How does a small protein grip a surface where greasy side chains, hydroxyl groups and charges of both signs lie side by side? It has to cover the nonpolar patches without taking water from polar groups and leaving them unpartnered. That was the problem for a 64-residue minibinder against the DegV domain-containing 15.5 kDa protein of Staphylococcus aureus. All structures and binding changes here were computed, not measured in the lab.

The target sequence: MAKQIIVTDSTSDLSHEYLKQHNIHVIPLSLTIDGKSYTDQADISSSEYIDHIENDADVKTSQPPIGRFIETYEQLAQDDVEIISIHLSSGLSGTYNTAVQASHMVDGNITVIDSKSISFGLGYQIKQIVELVLLQSKKI

The starting binder: SITPEEMKAFLRSLRSLAKKRGNDKGIEVLDLQLKYMEDPEFLKGFDKAAENYYYKLIRFFLYQ

This is the structural model for those sequences.
């Protein structure tokens, strides 16, 4: 029976507790603030990002570099593993398309999903996927 | 802090802006969020999530 591992991005807004409980891997997006580059969850927290928005900083977001997806997919790809990689809408970011490109560069069973959503909405879809995975594991 | 009614109003204002800009994919995202705002299961975590949700919407719809 295939083990399913969920990959998402830093826009999902799932708690650290929930991510750990379900072994969900997060690929962080990048942002620039007044010309300086940061990585979500590594170099800047949500509270720091919110503070910059409230002070009218020049904030720009970019998708994760493809190497982050390749690294993550290579670490997780094993026999009998299905990687389910779900990301914020392709209409808001190049993140989904970058994940698709990376999935073609790694040997493994990788399914990449465009959530057509963001943040709490993306997190909601991930929670529904987790429920479906749990139901399938109980069918035997 | 941010109530579901305040979030729906904000989502509708972003949708009007996306429509004026011809951003069809943005409209698709916002219509899905408005649909979720009517789902009691979705709303079960909303009060704790609301601030991050609001600022993510700002980040991706107003600062792009």
């Amino acid at each position: 029976m295939a083990k399913q591992i969920i990959v998402t991005d830093s826009t999902s807004d799932l708690s650290h507790e929930y991510l750990k409980q379900h072994n969900i891997h997060v690929i962080p997006l990048s942002l620039t603030i007044d010309g300086k580059s940061y990585t979500d969850q590594a170099d800047i927290s949500s509270s720091e990002y919110i503070d910059h928005i409230e002070n009218d900083a020049d904030v720009k977001t970019s998708q994760p570099p493809i190497g982050r997806f390749i690294e993550t997919y290579e670490q997780l790809a094993q026999d009998d593993v299905e990687i389910i990689s779900i990301h914020l809408s392709s209409g808001l970011s190049g993140t989904y398309n970058t994940a698709v490109q990376a999935s073609h560069m790694v040997d493994g069973n990788i399914t990449v999903i465009d959530s057509k959503s963001i943040s709490f909405g993306l997190g909601y879809q991930i929670k529904q996927i987790v429920e479906l995975v749990l139901l399938q594991s109980k069918k035997i | 802090s941010i109530t579901p009614e305040e979030m729906k109003a904000f989502l509708r204002s972003l949708r009007s802006l996306a429509k004026k800009r011809g951003n069809d994919k943005g409209i698709e995202v916002l219509d899905l969020q408005l649909k979720y705002m009517e789902d009691p299961e979705f709303l079960k975590g909303f009060d704790k999530a609301a601030e991050n949700y609001y600022y993510k919407l700002i980040r991706f719809f107003l600062y792009q």

At the outset, the binder's second helix ran past the target's Lys116, Ser117 and Tyr124, and the following loop laid Phe42 against the target's Phe120, Gly121 and Tyr124. The third helix reached from the target's Phe120 to its acidic Asp13 and Asp40 and the helix bearing its Ile50 and Glu54.

## Design 1

Carrying Phe46Tyr and Lys56Arg, the binder was predicted to attach less firmly than the starting design. In its third helix, Tyr46 still lay against target Phe120, while Arg56 kept lysine's salt bridge to target Asp13 and also bonded to Asp40 and the Ser10 backbone. These richer contacts did not explain the loss, and the edits were dropped.

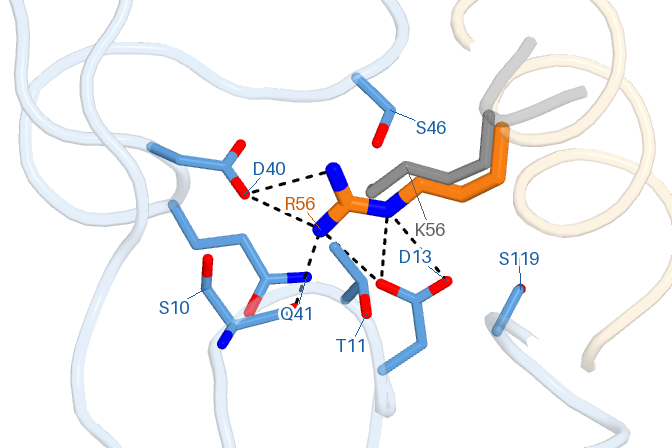
Lys56Arg near target Ser10, Asp13 and Asp40, with the old side chain gray, the new one orange and target residues blue. Here and below, any dashes link polar atoms that lie close in one sampled model; the text counts only contacts that most of the models share.

## Design 2

The predicted affinity conferred by Tyr55Asn and Lys56Arg roughly equalled that of the starting design, which stayed in place. Arginine again reached target Asp40 and Ser10. Next door, the shorter Asn55 still touched target Ile50 but gave up tyrosine's packing and hydrogen bond with Glu54.

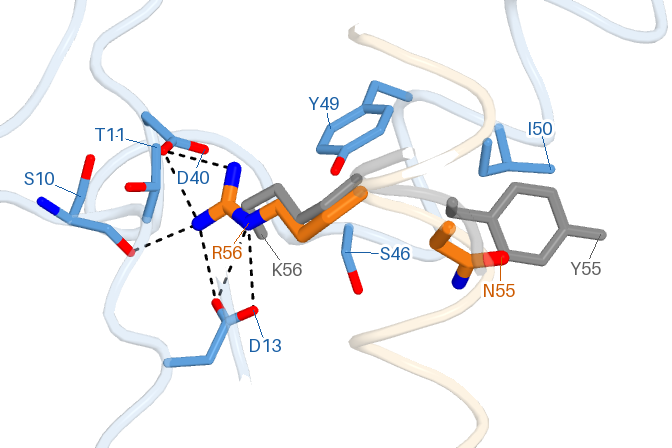
Lys56Arg and Tyr55Asn near target Asp13, Asp40 and Ile50.

## Design 3

Next came Tyr55Asn, Lys56Arg and Gln64Asn, and the prediction was slightly enhanced binding. Arg56 behaved as before, and Asn55 lay against target Ser46 and Ile50. At the binder's tail, Gln64 had only grazed the target, whereas Asn64 hydrogen-bonded to the backbone of target Leu92. As the only edit absent from design 2, it probably tipped the balance. All three were carried forward.

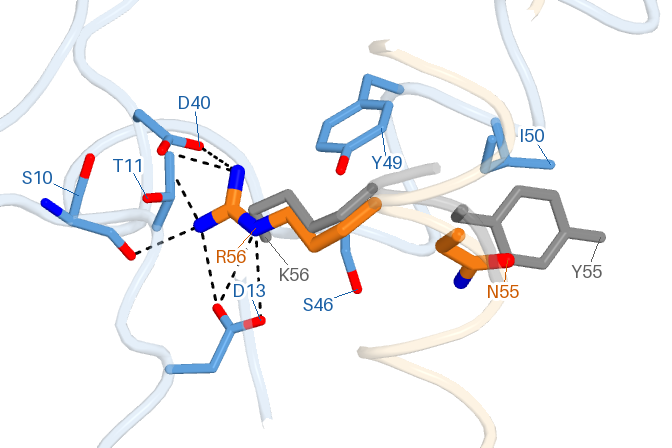
Lys56Arg and Tyr55Asn near target Asp13, Asp40, Ser46 and Ile50.

## Design 4

Tyr53Phe, Arg56Lys and Arg59Leu appeared, in the model, to impair binding slightly relative to design 3. Phe53 kept tyrosine's contacts, and Leu59 still rested on target Tyr49 and Thr61. But removing both arginines left target Asp40 without a salt bridge from the binder, a plausible cost.

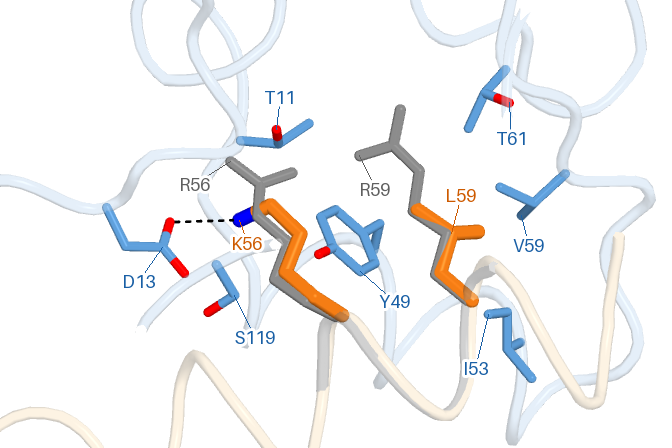
Arg56Lys and Arg59Leu near target Asp13, Tyr49 and Thr61.

## Design 5

Edited by Phe42Tyr and Asn52Leu, the binder was expected to bind far less strongly than design 3. Tyr42 kept the loop's packing and added a hydrogen bond to the backbone of target Gly121. Leu52, in the third helix, traded a hydrogen bond with target Ser46 for packing that extended to Asp13, and binder Arg59 lost its bridge to target Asp40. A greasy group beside a carboxylate may have been costly, but neither edit was tested alone.

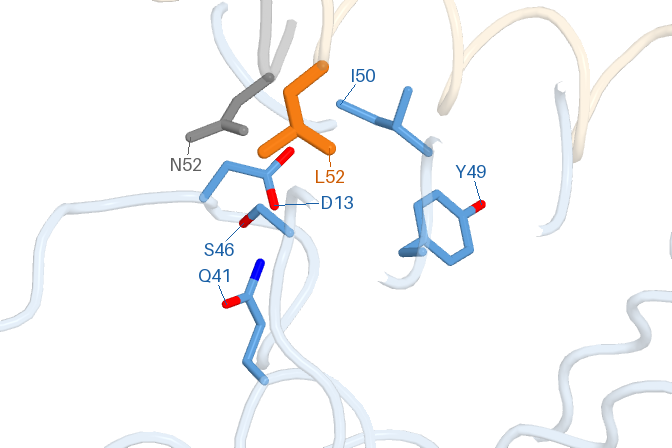
Asn52Leu near target Asp13, Ser46, Tyr49 and Ile50.

## Design 6

Carrying Gln33Leu and Tyr53Phe, the binder formed a modelled interaction far weaker than that of the best design so far. Phe53 stayed on target Phe120 but exchanged Ser119 for Asp13. In the second helix, Leu33 could not replace glutamine's hydrogen bond to target Ser117, and binder Glu28 lost its salt bridge to target Lys116. That helix seemed to need its polar anchors.

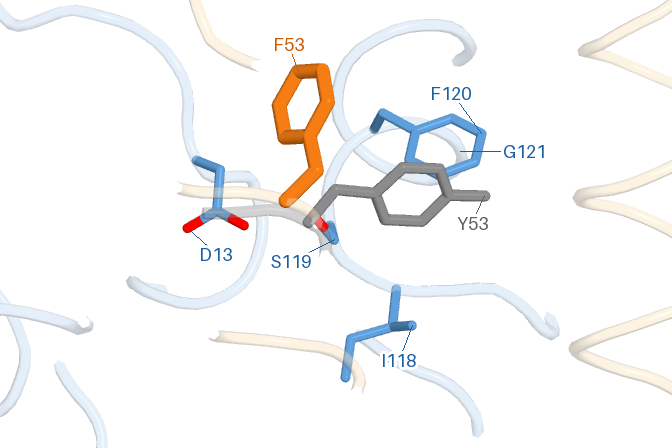
Tyr53Phe near target Asp13, Ser119 and Phe120.

## Design 7

The predicted affinity conferred by Tyr53Phe and Arg59Leu exceeded that of design 3, and both edits were kept. Phe53 still covered target Ser119 and Phe120. Leu59 surrendered arginine's polar bonds to target Asp40 and Thr61 but preserved the packing against Tyr49 and Thr61.

Now recall design 4, which differed only in having lysine at binder position 56. Arginine was the better residue there, probably because it could still pair with target Asp40 once Arg59 was gone.

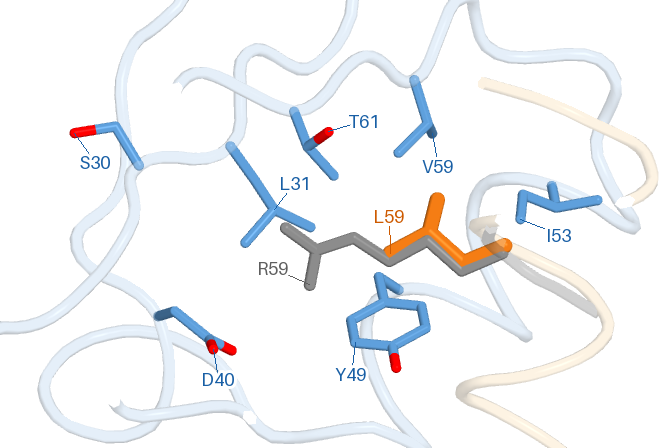
Arg59Leu near target Asp40, Tyr49 and Thr61.

## Design 8

Then came Gln33Leu, Asn55Met and Arg56Asp, and the prediction was greatly reduced binding compared with design 7. The binder could not be placed reliably, so there were no new contacts to read. The old residues had bonded to target Ser117, Ser46, Asp13 and Asp40, among others, and an aspartate facing those acids would presumably be repelled.

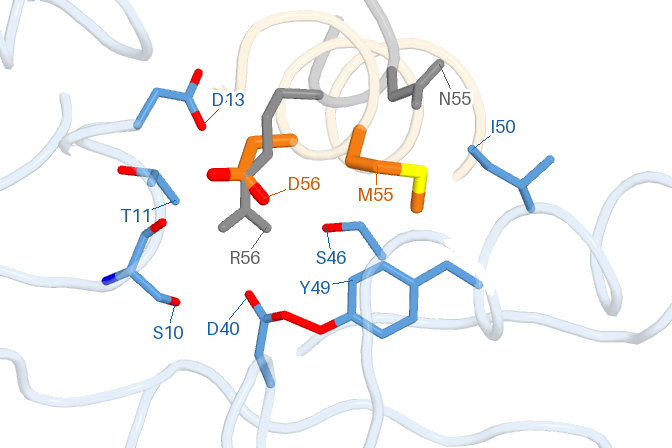
Arg56Asp and Asn55Met with target Asp13, Asp40 and Ser46.

## Design 9

Tyr36Ser and Asn55Tyr appeared to impair modelled binding relative to design 7. The binder's Tyr36, in the second helix, had covered target Gly121 and Tyr124 and hydrogen-bonded to Gln125; serine made no lasting contact. Tyr55 regained target Glu54 but let go of Ser46. The missing ring at 36 was a likely cause, though not an isolated one.

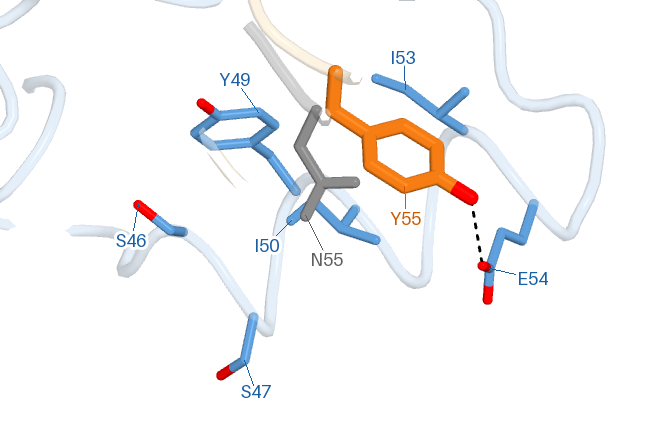
Asn55Tyr near target Ser46, Ile50, Ile53 and Glu54.

## Design 10

Edited by Glu41Asn, Arg56Asn and Phe60Tyr, the binder was expected to bind less strongly than design 7. In the loop, Asn41 settled against target Tyr124. Neutral Asn56 hydrogen-bonded to target Tyr49 but forfeited the salt bridges, while Tyr60 lost target Leu29 and brought a hydroxyl into a largely nonpolar pocket. Either third-helix edit could have been responsible.

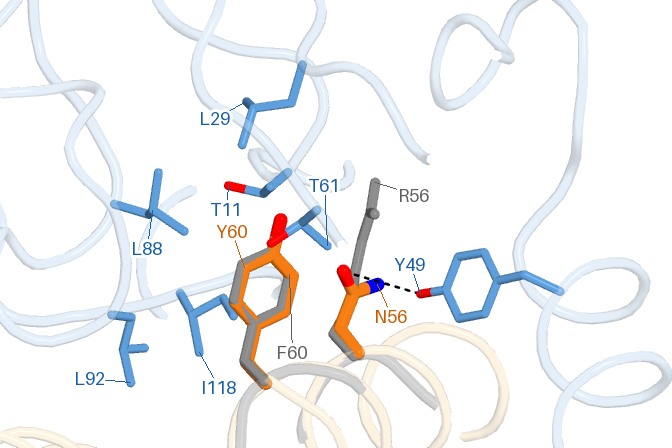
Phe60Tyr and Arg56Asn near target Leu29, Tyr49, Leu88 and Ile118.

## Design 11

Carrying Glu28Gln and Phe53Ser, the binder formed a computed interaction weaker than that of the best design so far. Gln28 still touched target Lys116 but lacked the charge for a salt bridge. Ser53 retained target Phe120 and lost Ser119. Binder Gln33 also let go of target Ser117, so the cost may have been spread across both helices.

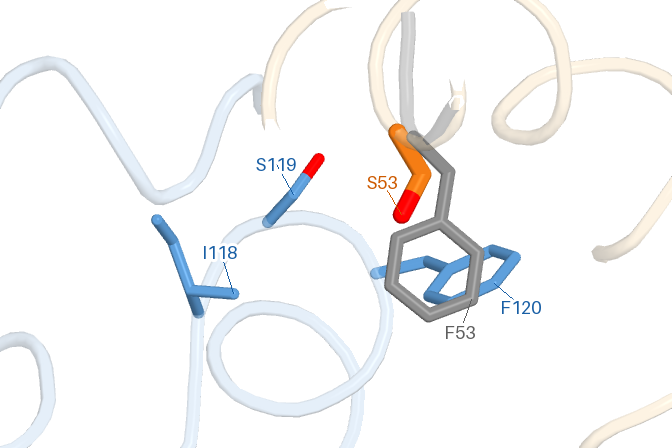
Phe53Ser near target Ile118, Ser119 and Phe120.

## Design 12

The predicted affinity conferred by Tyr36His, Phe42Tyr and Asn55Thr trailed far behind that of design 7. His36 only brushed target Tyr124, and Thr55 lost the hydrogen bond to target Ser46. Tyr42 kept phenylalanine's packing, yet this edit had now appeared in two large setbacks, hinting that its hydroxyl fitted poorly.

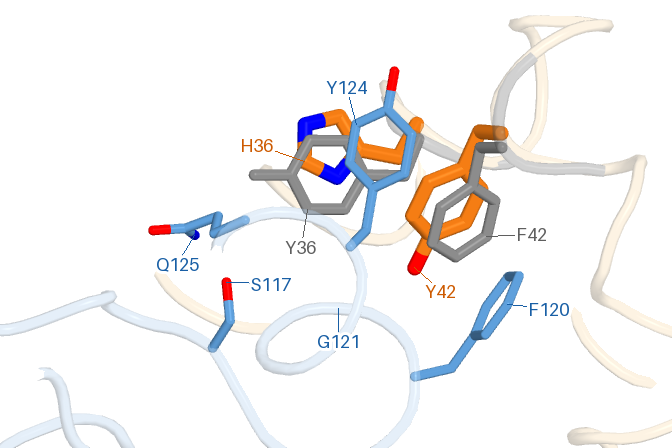
Phe42Tyr and Tyr36His near target Phe120, Gly121, Tyr124 and Gln125.

## Design 13

For Lys25Thr, Asp39Val and Tyr63Phe, the prediction was essentially unchanged binding, so design 7 stood. Thr25 in the second helix and Val39 in the loop gave up hydrogen bonds to target Ser90 and Tyr124, respectively. Near the tail, Phe63 lay on target Ile53 as tyrosine had. Some hydrogen bonds seemed dispensable, perhaps because water could replace them.

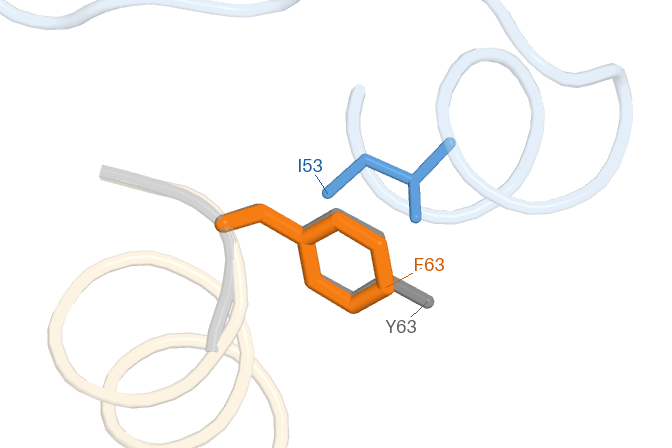
Tyr63Phe beside target Ile53.

## Design 14

Tyr36Leu, Phe42Ile and Phe53Tyr appeared, in the model, to impair binding severely relative to design 7. Leu36 merely skimmed target Gly121, Ile42 lost that residue, and Tyr53 lost target Ser119. Being greasy was apparently not enough at 36 and 42: flat rings may lie over a glycine better than branched chains do.

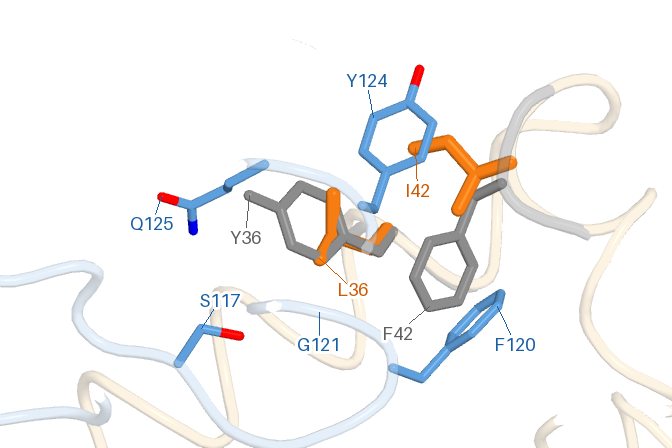
Phe42Ile and Tyr36Leu near target Phe120, Gly121 and Tyr124.

## Design 15

Edited by Phe46Trp, Ala49Lys and Phe53Thr, the binder was expected to bind less strongly than design 7. These successive turns of the third helix had cradled target Phe120. Lys49 still touched it, but bulky Trp46 made no lasting contact and small Thr53 hardly reached. The cradle probably depended on side chains of matching size.

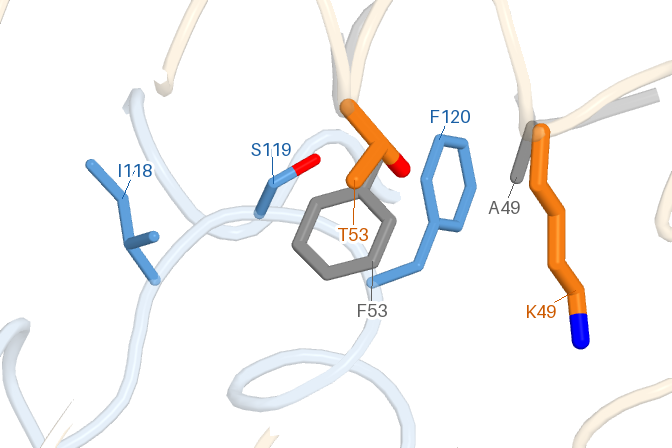
Phe53Thr and Ala49Lys near target Ser119 and Phe120.

## Design 16

Carrying Asp39Trp, Phe42Ser and Arg56Gln, the binder formed a predicted interaction weaker than that of the best design so far. Trp39 only grazed target Tyr124, and Ser42 lost target Phe120 and Gly121. Gln56 hydrogen-bonded to target Ser119 but could not form salt bridges. Both the lost ring and the lost charge may have mattered.

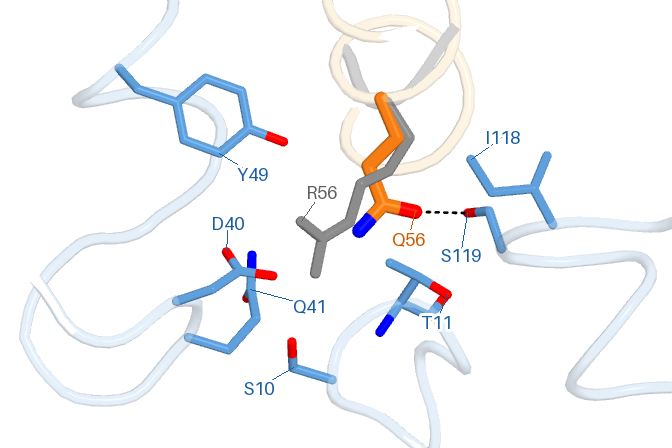
Arg56Gln near target Thr11, Asp40 and Ser119.

## Design 17

The predicted affinity conferred by Lys19Val, Lys20Glu and Ile58Lys exceeded that of design 7, and all three were kept. Binder positions 19 and 20, in the first helix, made no lasting target contact before or after. In the third helix, Lys58 preserved isoleucine's packing against target Ile50 and added a salt bridge to Glu54. A hydrocarbon stem with a charged tip suited that pair of neighbours and was the likeliest explanation, although the other edits could have contributed.

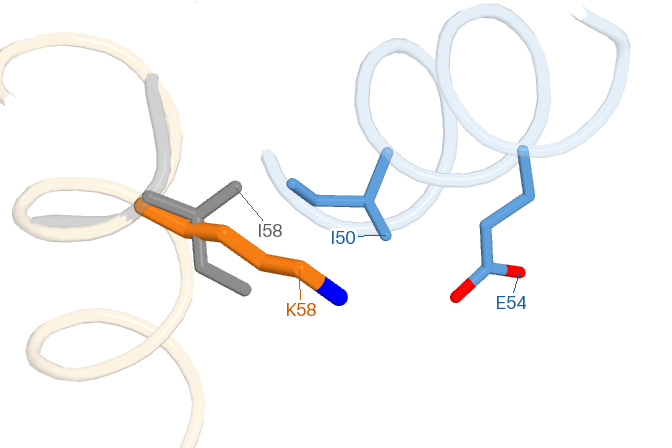
Ile58Lys near target Ile50 and Glu54.

## Design 18

For Ser16Ala, Gln33Asp and Phe53Tyr, the prediction was about the same binding as design 17, and they were not kept. Position 16, in the binder's first helix, remained out of steady contact. Asp33 preserved the hydrogen bond to target Ser117, unlike leucine earlier. Tyr53 lost target Ser119 and binder Glu28 lost its bridge to target Lys116, with no evident net cost.

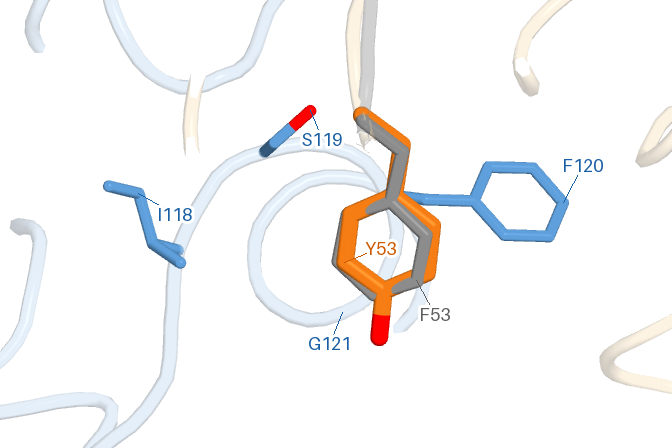
Phe53Tyr near target Ser119, Phe120 and Gly121.

## What this target wants

The best design overall was design 17, predicted to bind far better than the start. It carried Lys19Val, Lys20Glu, Tyr53Phe, Tyr55Asn, Lys56Arg, Ile58Lys, Arg59Leu and Gln64Asn.

Its sequence: SITPEEMKAFLRSLRSLAVERGNDKGIEVLDLQLKYMEDPEFLKGFDKAAENFYNRLKLFFLYN

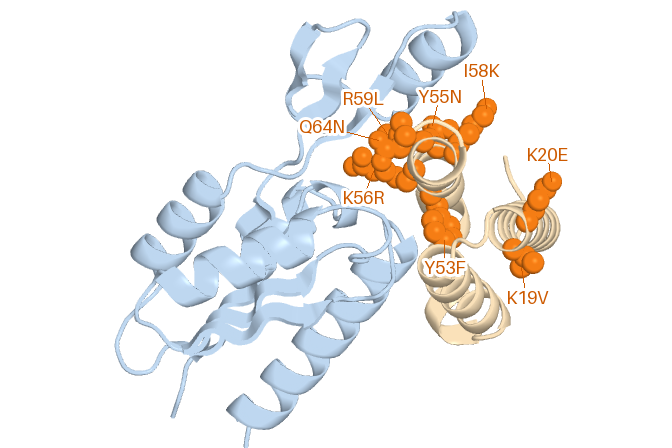
The final complex, with the target pale blue, the binder pale orange and side chains that differ from the start as orange spheres.

So what should we take away? Along the binder's third helix, the predictions favored positive charge facing the target's acids: arginine at 56 for target Asp13 and Asp40, and lysine at 58 for target Glu54. With Arg56 present, leucine sufficed at 59. The favored design also set Phe60 among target Leu88, Leu92 and Ile118, offered Asn52 and Asn55 to target Ser46, and hydrogen-bonded Asn64 to target Thr61.

Around target Phe120, Gly121 and Tyr124, the predictions favored rings: tyrosine at binder position 36 and phenylalanine at 42, 46 and 53, with tyrosine also tolerated at 53. At binder position 33, they favored a hydrogen-bonding partner for target Ser117, either glutamine or aspartate.

They disfavored designs that shrank those rings, added a hydroxyl at binder position 42, 46 or 60, put leucine at 33 or 52, or removed the positive charge at 56. Because the edits came in groups, most of these preferences remained inferences, best supported at position 56.